The target is large ribosomal subunit protein uL22: MVAKKTNKTAMACGRSIRTSTRKLNLVAGSIRGLKVEKALVQLSFSPRRIAGEVKKVLQSAIANAENNHNLDVDKLVVAEAYVGKGLVMKRWTARARGRAGRIEKMFSNLTVVVREDEEKR

The starting binder is a nanobody, numbered sequentially along its chain: EVQLVESGGGLVQAGGSLRLSCAASGFKSRTLLNYWYRQAPGKQRVVVASILRGGAAEYSNSVKGRFTISRDNAKNTVYLQMNSLKPEDTAVYYCARHAKINGSLVLHWGQGTQVTVSS

The predicted pose of the binder on its target:
Amino acid sequence: MVAKKTNKTAMACGRSIRTSTRKLNLVAGSIRGLKVEKALVQLSFSPRRIAGEVKKVLQSAIANAENNHNLDVDKLVVAEAYVGKGLVMKRWTARARGRAGRIEKMFSNLTVVVREDEEKR
Amino acid sequence: EVQLVESGGGLVQAGGSLRLSCAASGFKSRTLLNYWYRQAPGKQRVVVASILRGGAAEYSNSVKGRFTISRDNAKNTVYLQMNSLKPEDTAVYYCARHAKINGSLVLHWGQGTQVTVSS
């Protein structure tokens, strides 16, 4: 959906977590499309260590939505939740890709976008 | 000034029941979520139950079937009915609520109430 509800979205990005992008994306995927309150509950109950990091990013996105965009927190849904892996240390050292061997220290970035859900897609 | 005040804790024999109450006051912004957490000695605070604004409840596996969270909106109070208590349920129980404080959405905590289950 590209019809813009300007100032109806807000986002936050989380610091890299030393974990596989697959594990982080499973948690991020589990909150996509949920109302933020349901997403917060799901993350709070999750036994996965990284759920706490995802929750921090979601809380920041919610605060941004309310503080900077005056969005109604009761109407917010998780519109997007995606993991960036191309900017981890391995890609950073692409210029050093000349054979340092493999990178064991992959980091993932998380971006969460929330939006007021006034209309279904 | 926002306040959450827990009550109803105490000493109970294994297999017994307790009902905790959490009275809220001073909250002006909307309430997203209400929770009960517990913290056993030397351990991290963990969630045991939550209730959504619409009334749906979630429970940790360790208390599911024994604990029931409920809410009385007229009294602005959240309850935790704890049945079939076990010694491992011994902890300080905290109610918590997501609330906006100084521009941040934070989880606001009560002071806690001690629950002790003896064998």

All structures and effects on binding described here are computed predictions, not measurements.

What happens on changing binder Arg53 to Tyr in CDR2?

Result: A predicted loss, so Arg53 stays. Arginine forms salt bridges with target Glu37 and Asp74, whereas the bulky, neutral tyrosine finds no lasting partner. Binder Leu33 also loses touch with target Glu37.

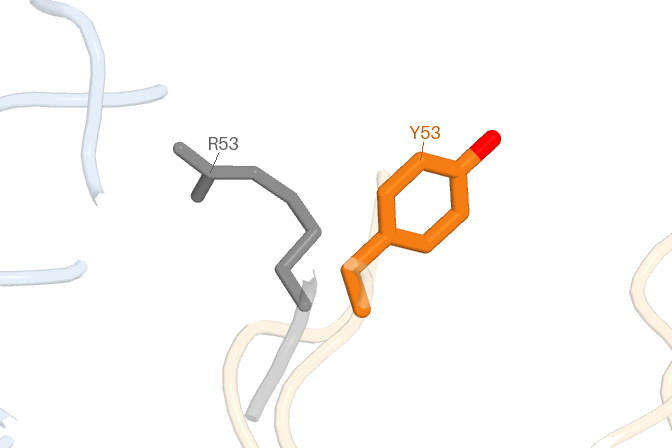
Arg53 to Tyr, overlaid in the new pose, with the old side chain gray and the new orange; target residues, blue in close-ups, are too distant to appear. Each close-up shows one of several predicted models, with close polar atoms joined by dashes; the text goes by what most predictions agree on, which may be fewer bonds.

How does the binder fare with both Leu33 to Lys in CDR1 and His98 to Leu in CDR3?

Result: A large predicted loss, and neither is kept. Leu33 touches target Glu37, Leu40 and Val41, while His98 touches target Leu40 and hydrogen-bonds to Gln59. The variant cannot be placed reliably, so its contacts offer no explanation.

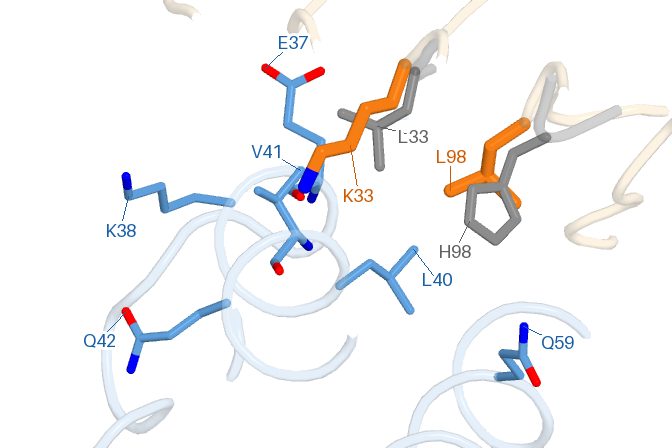
Leu33 to Lys and His98 to Leu, overlaid on the earlier pose near target Glu37, Leu40, Val41 and Gln59.

What does Leu105 to Arg do in CDR3?

Result: It is predicted to be harmless, but is not adopted. Arginine preserves leucine's contact with target Ile62, reaches Ala63 and pairs with Glu66, while binder Tyr35 gains a hydrogen bond to target Ser44. These additions bring no evident advantage.

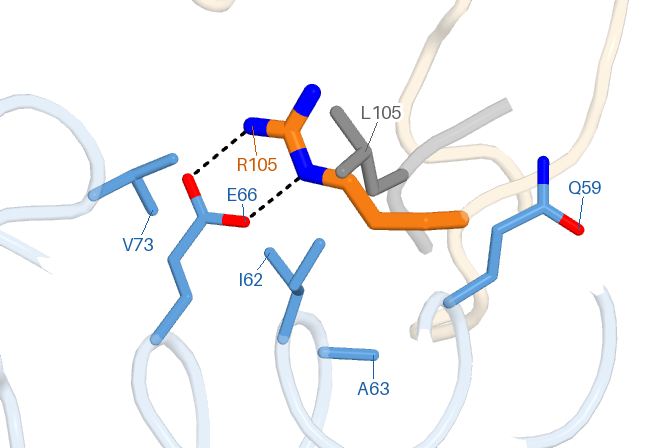
Leu105 to Arg beside target Ile62, Ala63 and Glu66.

What if Tyr59 to Ile in CDR2 accompanies Gly103 to Tyr in CDR3?

Result: The pair is predicted to impair binding and is dropped. Either residue at 59 only grazes target Phe45. Position 103 trades a backbone hydrogen bond to target Asn67 for contact with Asn64, a plausible cause that this variant does not isolate.

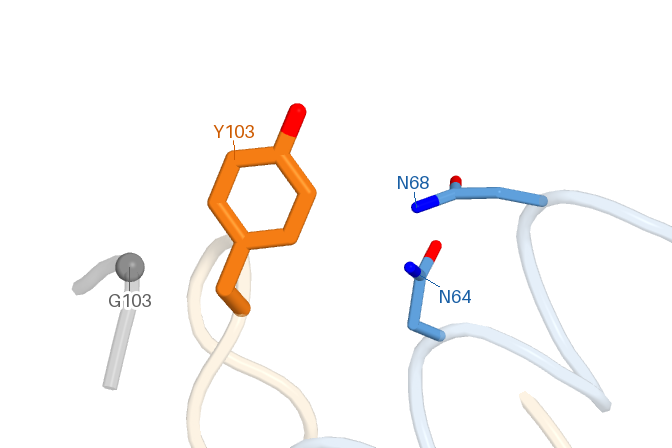
Gly103 to Tyr, overlaid in the new pose near target Asn64 and Asn68.

How does Ala56 to Glu in CDR2 affect binding?

Result: A predicted gain, making this the best design so far. Alanine has no stable contact, but the longer, negative glutamate reaches target Lys38. That salt bridge probably explains the gain.

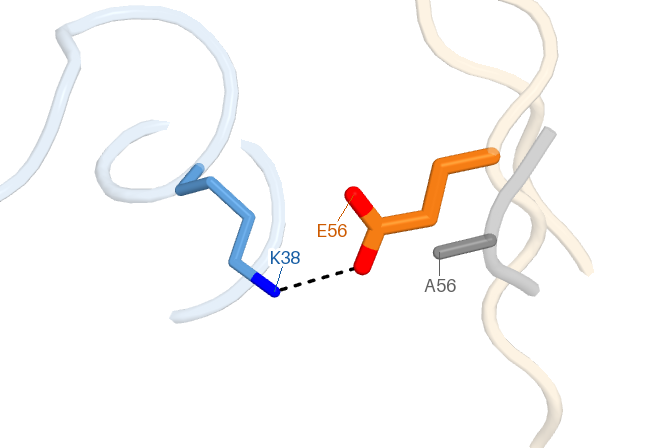
Ala56 to Glu beside target Lys38.

With Glu56 in place, what does binder Leu33 to Lys do alone?

Result: This variant is a poorer predicted binder and is set aside. Leucine rests against target Leu40 and Val41, whereas lysine pairs with target Asp72 and Asp74 in a different binding pose. A long, charged side chain may be ill suited to the original hydrophobic spot.

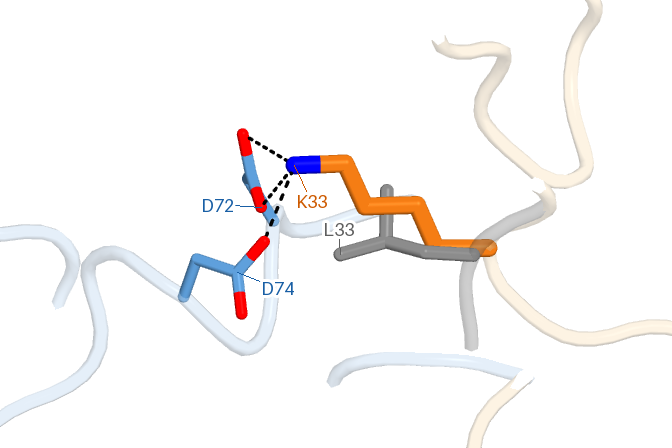
Leu33 to Lys, overlaid in the new pose near target Asp72 and Asp74.

What follows from Arg53 to Asn in CDR2?

Result: Predicted binding is about the same, and Arg53 stays. Asparagine only brushes target Glu37, and binder Leu32 loses contact with target Val73. Arginine's salt bridges to target Glu37 and Asp74 therefore appear dispensable.

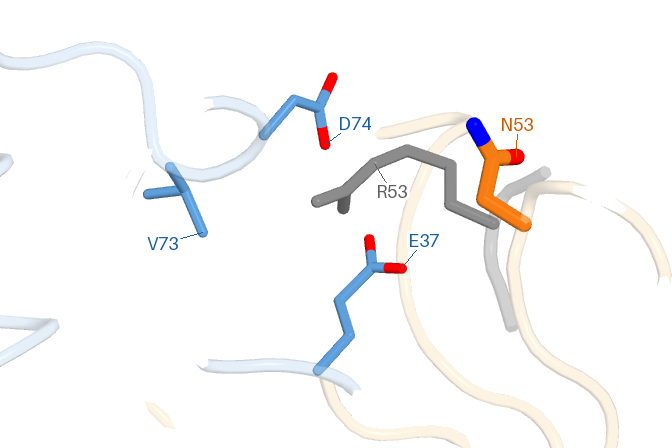
Arg53 to Asn near target Glu37, Val73 and Asp74.

And what about Arg53 to Thr at the same position?

Result: It is predicted to improve binding and is carried forward. The salt bridges give way to hydrogen bonds with target Glu37, one involving backbone. Since tyrosine and asparagine make no such bonds, the benefit seems to come from this close polar fit.

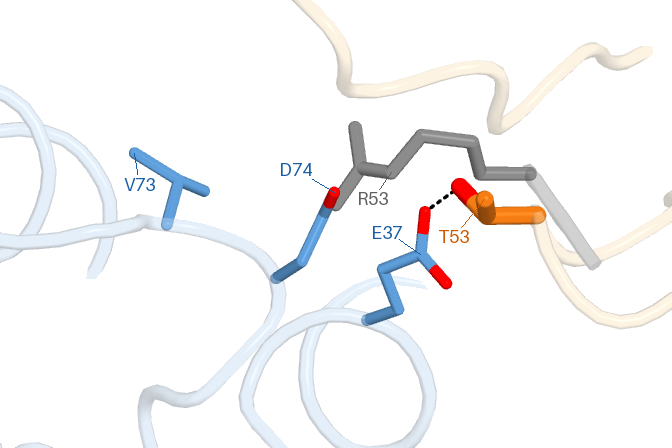
Arg53 to Thr near target Glu37, Val73 and Asp74.

What is the effect of Leu33 to Ala in CDR1?

Result: A predicted gain, and Ala33 joins the best design so far. Alanine gives up target Leu40 and Val41 but stays against Glu37, adding a backbone hydrogen bond to it. Binder Leu32 now meets target Glu37 and Val73, although binder Tyr35 loses its hydrogen bond to target Ser44. The smaller side chain may let the loop settle closer.

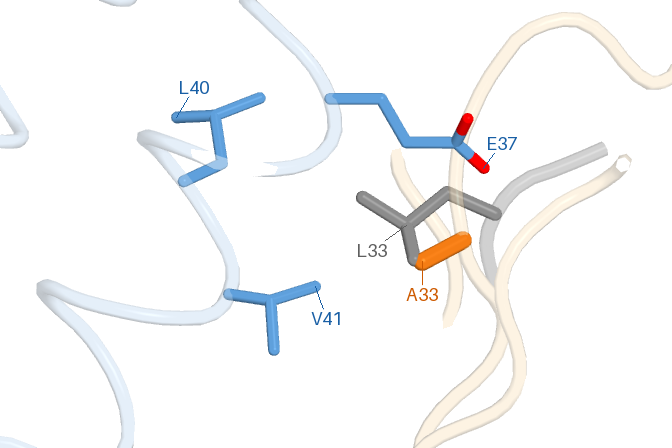
Leu33 to Ala beside target Glu37, Leu40 and Val41.

How does Glu58 to Ile in CDR2 fare?

Result: It is predicted to be neutral, so Glu58 remains. Isoleucine keeps the contact with target Phe45 and exchanges a salt bridge to Lys38 for hydrophobic contact with Val41, which binder Ser50 stops touching. These effects may cancel.

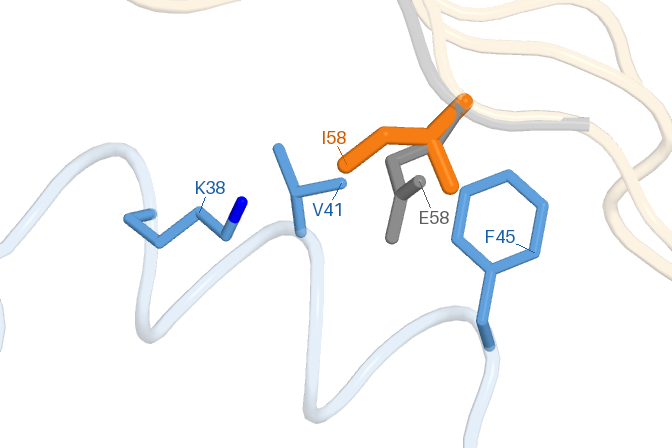
Glu58 to Ile beside target Lys38, Val41 and Phe45.

What comes of combining Leu52 to Lys in CDR2 with His98 to Asp in CDR3?

Result: The variant is a better predicted binder, and both changes are kept. Asp98 replaces histidine's contacts at target Leu40 and Gln59 with a salt bridge to Lys55. Binder Tyr35 and Tyr37 gain hydrogen bonds to target Lys55 and Ser44, respectively. Lys52, like leucine, lies against target Glu37 and Val41, but brings a like charge near Lys38, whose salt bridge with binder Glu56 disappears. The new bonds around target Lys55 may outweigh that cost, though neither change is tested alone here.

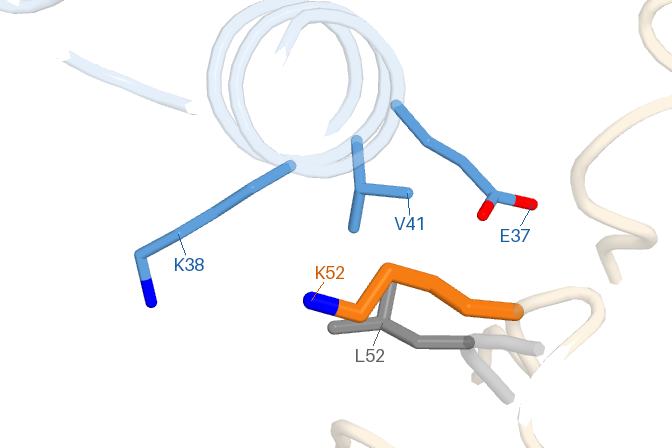
Leu52 to Lys beside target Glu37, Lys38 and Val41.

What happens with Asp98 to Gln in CDR3?

Result: A large predicted loss, so Asp98 stays. No dependable pose emerges. Neutral glutamine cannot form the salt bridge to target Lys55, which suggests that this design relies on the negative charge.

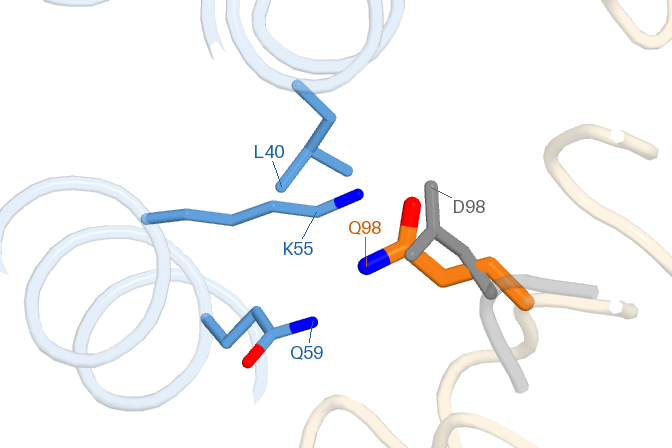
Asp98 to Gln, overlaid on the earlier pose near target Leu40, Lys55 and Gln59.

What does Arg30 to Thr do in CDR1?

Result: Predicted binding hardly moves, and Arg30 is retained. Threonine gives up salt bridges to target Glu66 and Asp74, but hydrogen-bonds to Glu66 and still touches Val73, which apparently suffices.

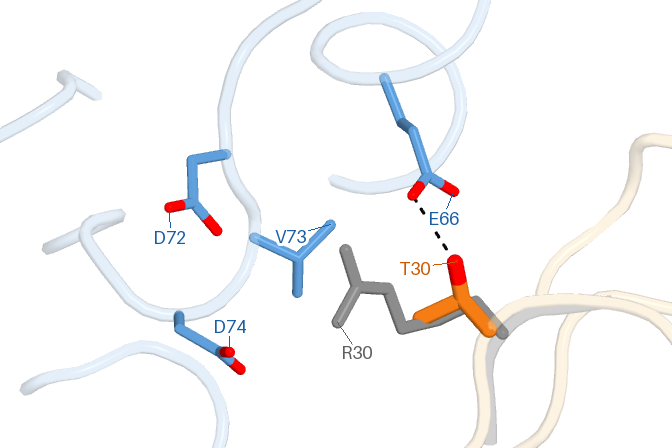
Arg30 to Thr near target Glu66, Val73 and Asp74.

How do Ala33 to Asn in CDR1 and Thr53 to His in CDR2 work together?

Result: They are predicted to be very harmful and are discarded. Asn33 bonds to the backbone of target Glu37 and touches Val41, while His53 keeps only the backbone hydrogen bond to Glu37. Neither nestles against that glutamate as before, and binder Arg30 loses its salt bridge to target Glu66. Larger residues may spoil the fit, but their separate effects are unknown.

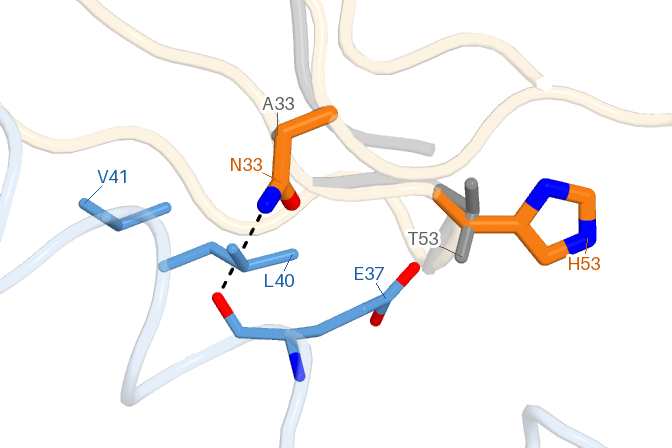
Ala33 to Asn and Thr53 to His beside target Glu37, Leu40 and Val41.

What about Leu105 to Phe in CDR3?

Result: There is no clear predicted gain or loss, so Leu105 stays. The ring keeps leucine's contacts with target Gln59 and Ile62 and extends to Ala63 and Val73. Covering more of this surface seems to add little.

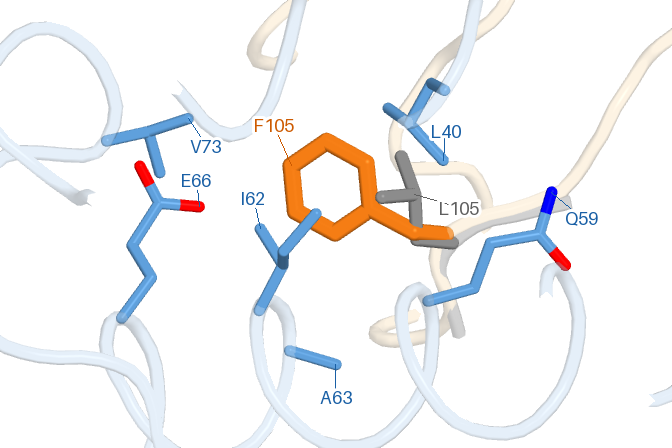
Leu105 to Phe beside target Gln59, Ile62, Ala63 and Val73.

What if Lys52 to Asn in CDR2 is paired with Asp98 to Thr in CDR3?

Result: This is a far poorer predicted binder, and neither change is kept. Asn52 still touches target Glu37 but leaves Val41, while Thr98 loses the salt bridge to target Lys55 and merely skims Leu40. Binder Tyr35 and Tyr37 lose their hydrogen bonds too. The missing negative charge is a likely cause, as with Gln98, though Asn52 may contribute.

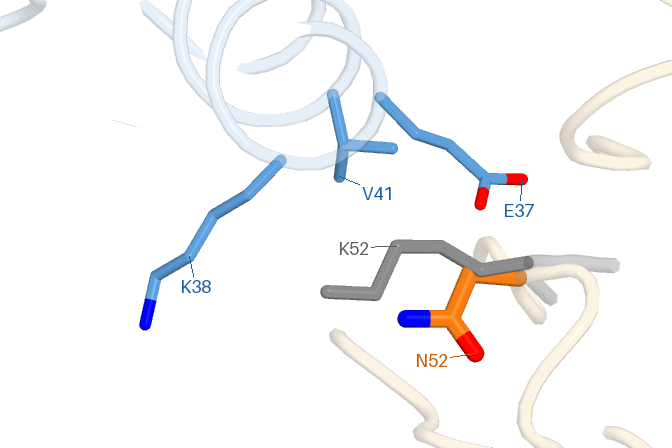
Lys52 to Asn beside target Glu37, Lys38 and Val41.

How does the binder respond to Tyr35 to Ile in CDR1?

Result: The change is predicted to impair binding severely and is rejected. Tyrosine lies against target Val41 and Ser44 and hydrogen-bonds to Lys55. Isoleucine lacks both its reach and its hydroxyl, which may be why the variant has no reliable placement.

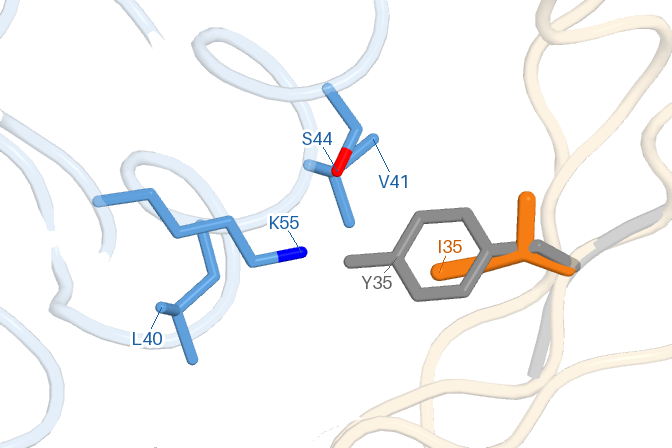
Tyr35 to Ile, overlaid on the earlier pose near target Val41, Ser44 and Lys55.

What is the effect of Tyr59 to Val in CDR2?

Result: It is predicted to be harmless, but is not carried forward. Both residues make only glancing contact with target Phe45, consistent with a minor role.

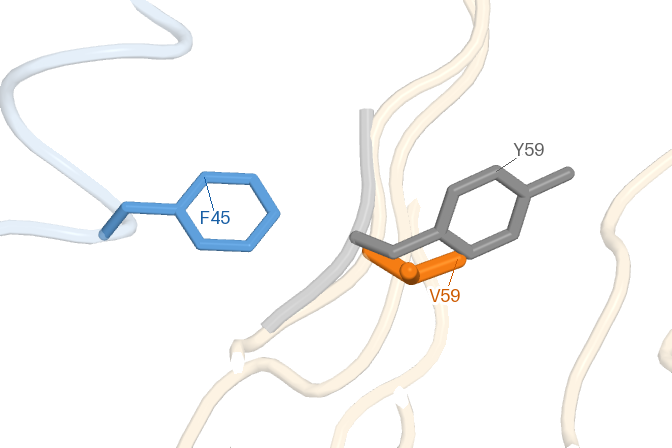
Tyr59 to Val near target Phe45.

What follows from Leu105 to Ile in CDR3?

Result: Predicted binding is essentially unchanged, and leucine remains. Isoleucine adds target Ala63 to the contacts with Gln59 and Ile62. Binder Asp98 gains a hydrogen bond to target Gln59 while binder Tyr37 loses one to target Ser44, perhaps an even trade.

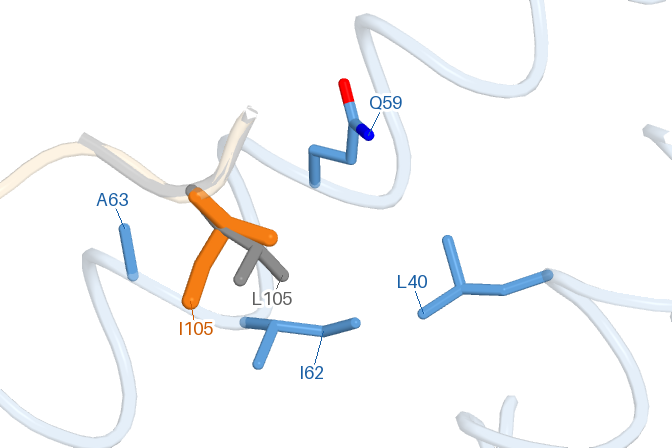
Leu105 to Ile beside target Gln59, Ile62 and Ala63.

The best design overall, a far better predicted binder than the start, carries Leu33 to Ala, Leu52 to Lys, Arg53 to Thr, Ala56 to Glu and His98 to Asp: EVQLVESGGGLVQAGGSLRLSCAASGFKSRTLANYWYRQAPGKQRVVVASIKTGGEAEYSNSVKGRFTISRDNAKNTVYLQMNSLKPEDTAVYYCARDAKINGSLVLHWGQGTQVTVSS

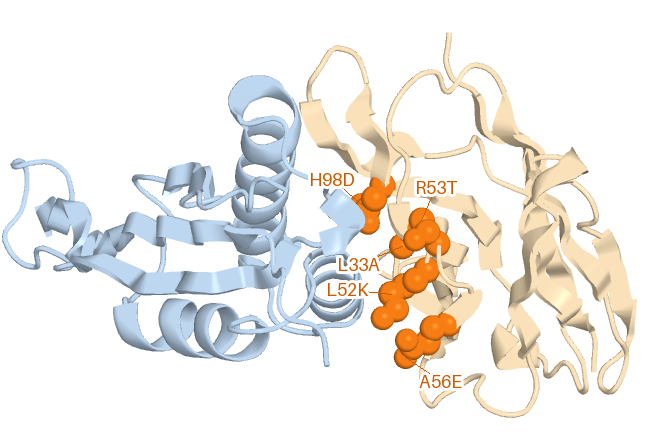
The final complex, with the target pale blue, the binder pale orange and side chains that differ from the start as orange spheres.

On this largely helical site, the predictions favor a binder that engages target Lys55 with an acidic residue at 98 and a tyrosine at 35. They also favor a close fit around target Glu37, with a small alanine at binder position 33 and a hydrogen-bonding threonine at 53. Binder Glu56 is predicted to help when introduced, although its salt bridge is absent from the final model.

Around this core, binder Val47, Ser50 and Glu58 cover target Phe45, and binder Lys52 lies against target Glu37 and Val41. Binder positions 30, 58, 59 and 105 tolerate the single changes tried, and extra contacts at 105 bring no predicted gain. The predictions argue against neutralizing Asp98, losing Tyr35, or placing lysine at 33 or tyrosine at 53. Paired changes also caution against enlarging Ala33 and Thr53 together and, less certainly, against replacing Gly103 with a bulky residue.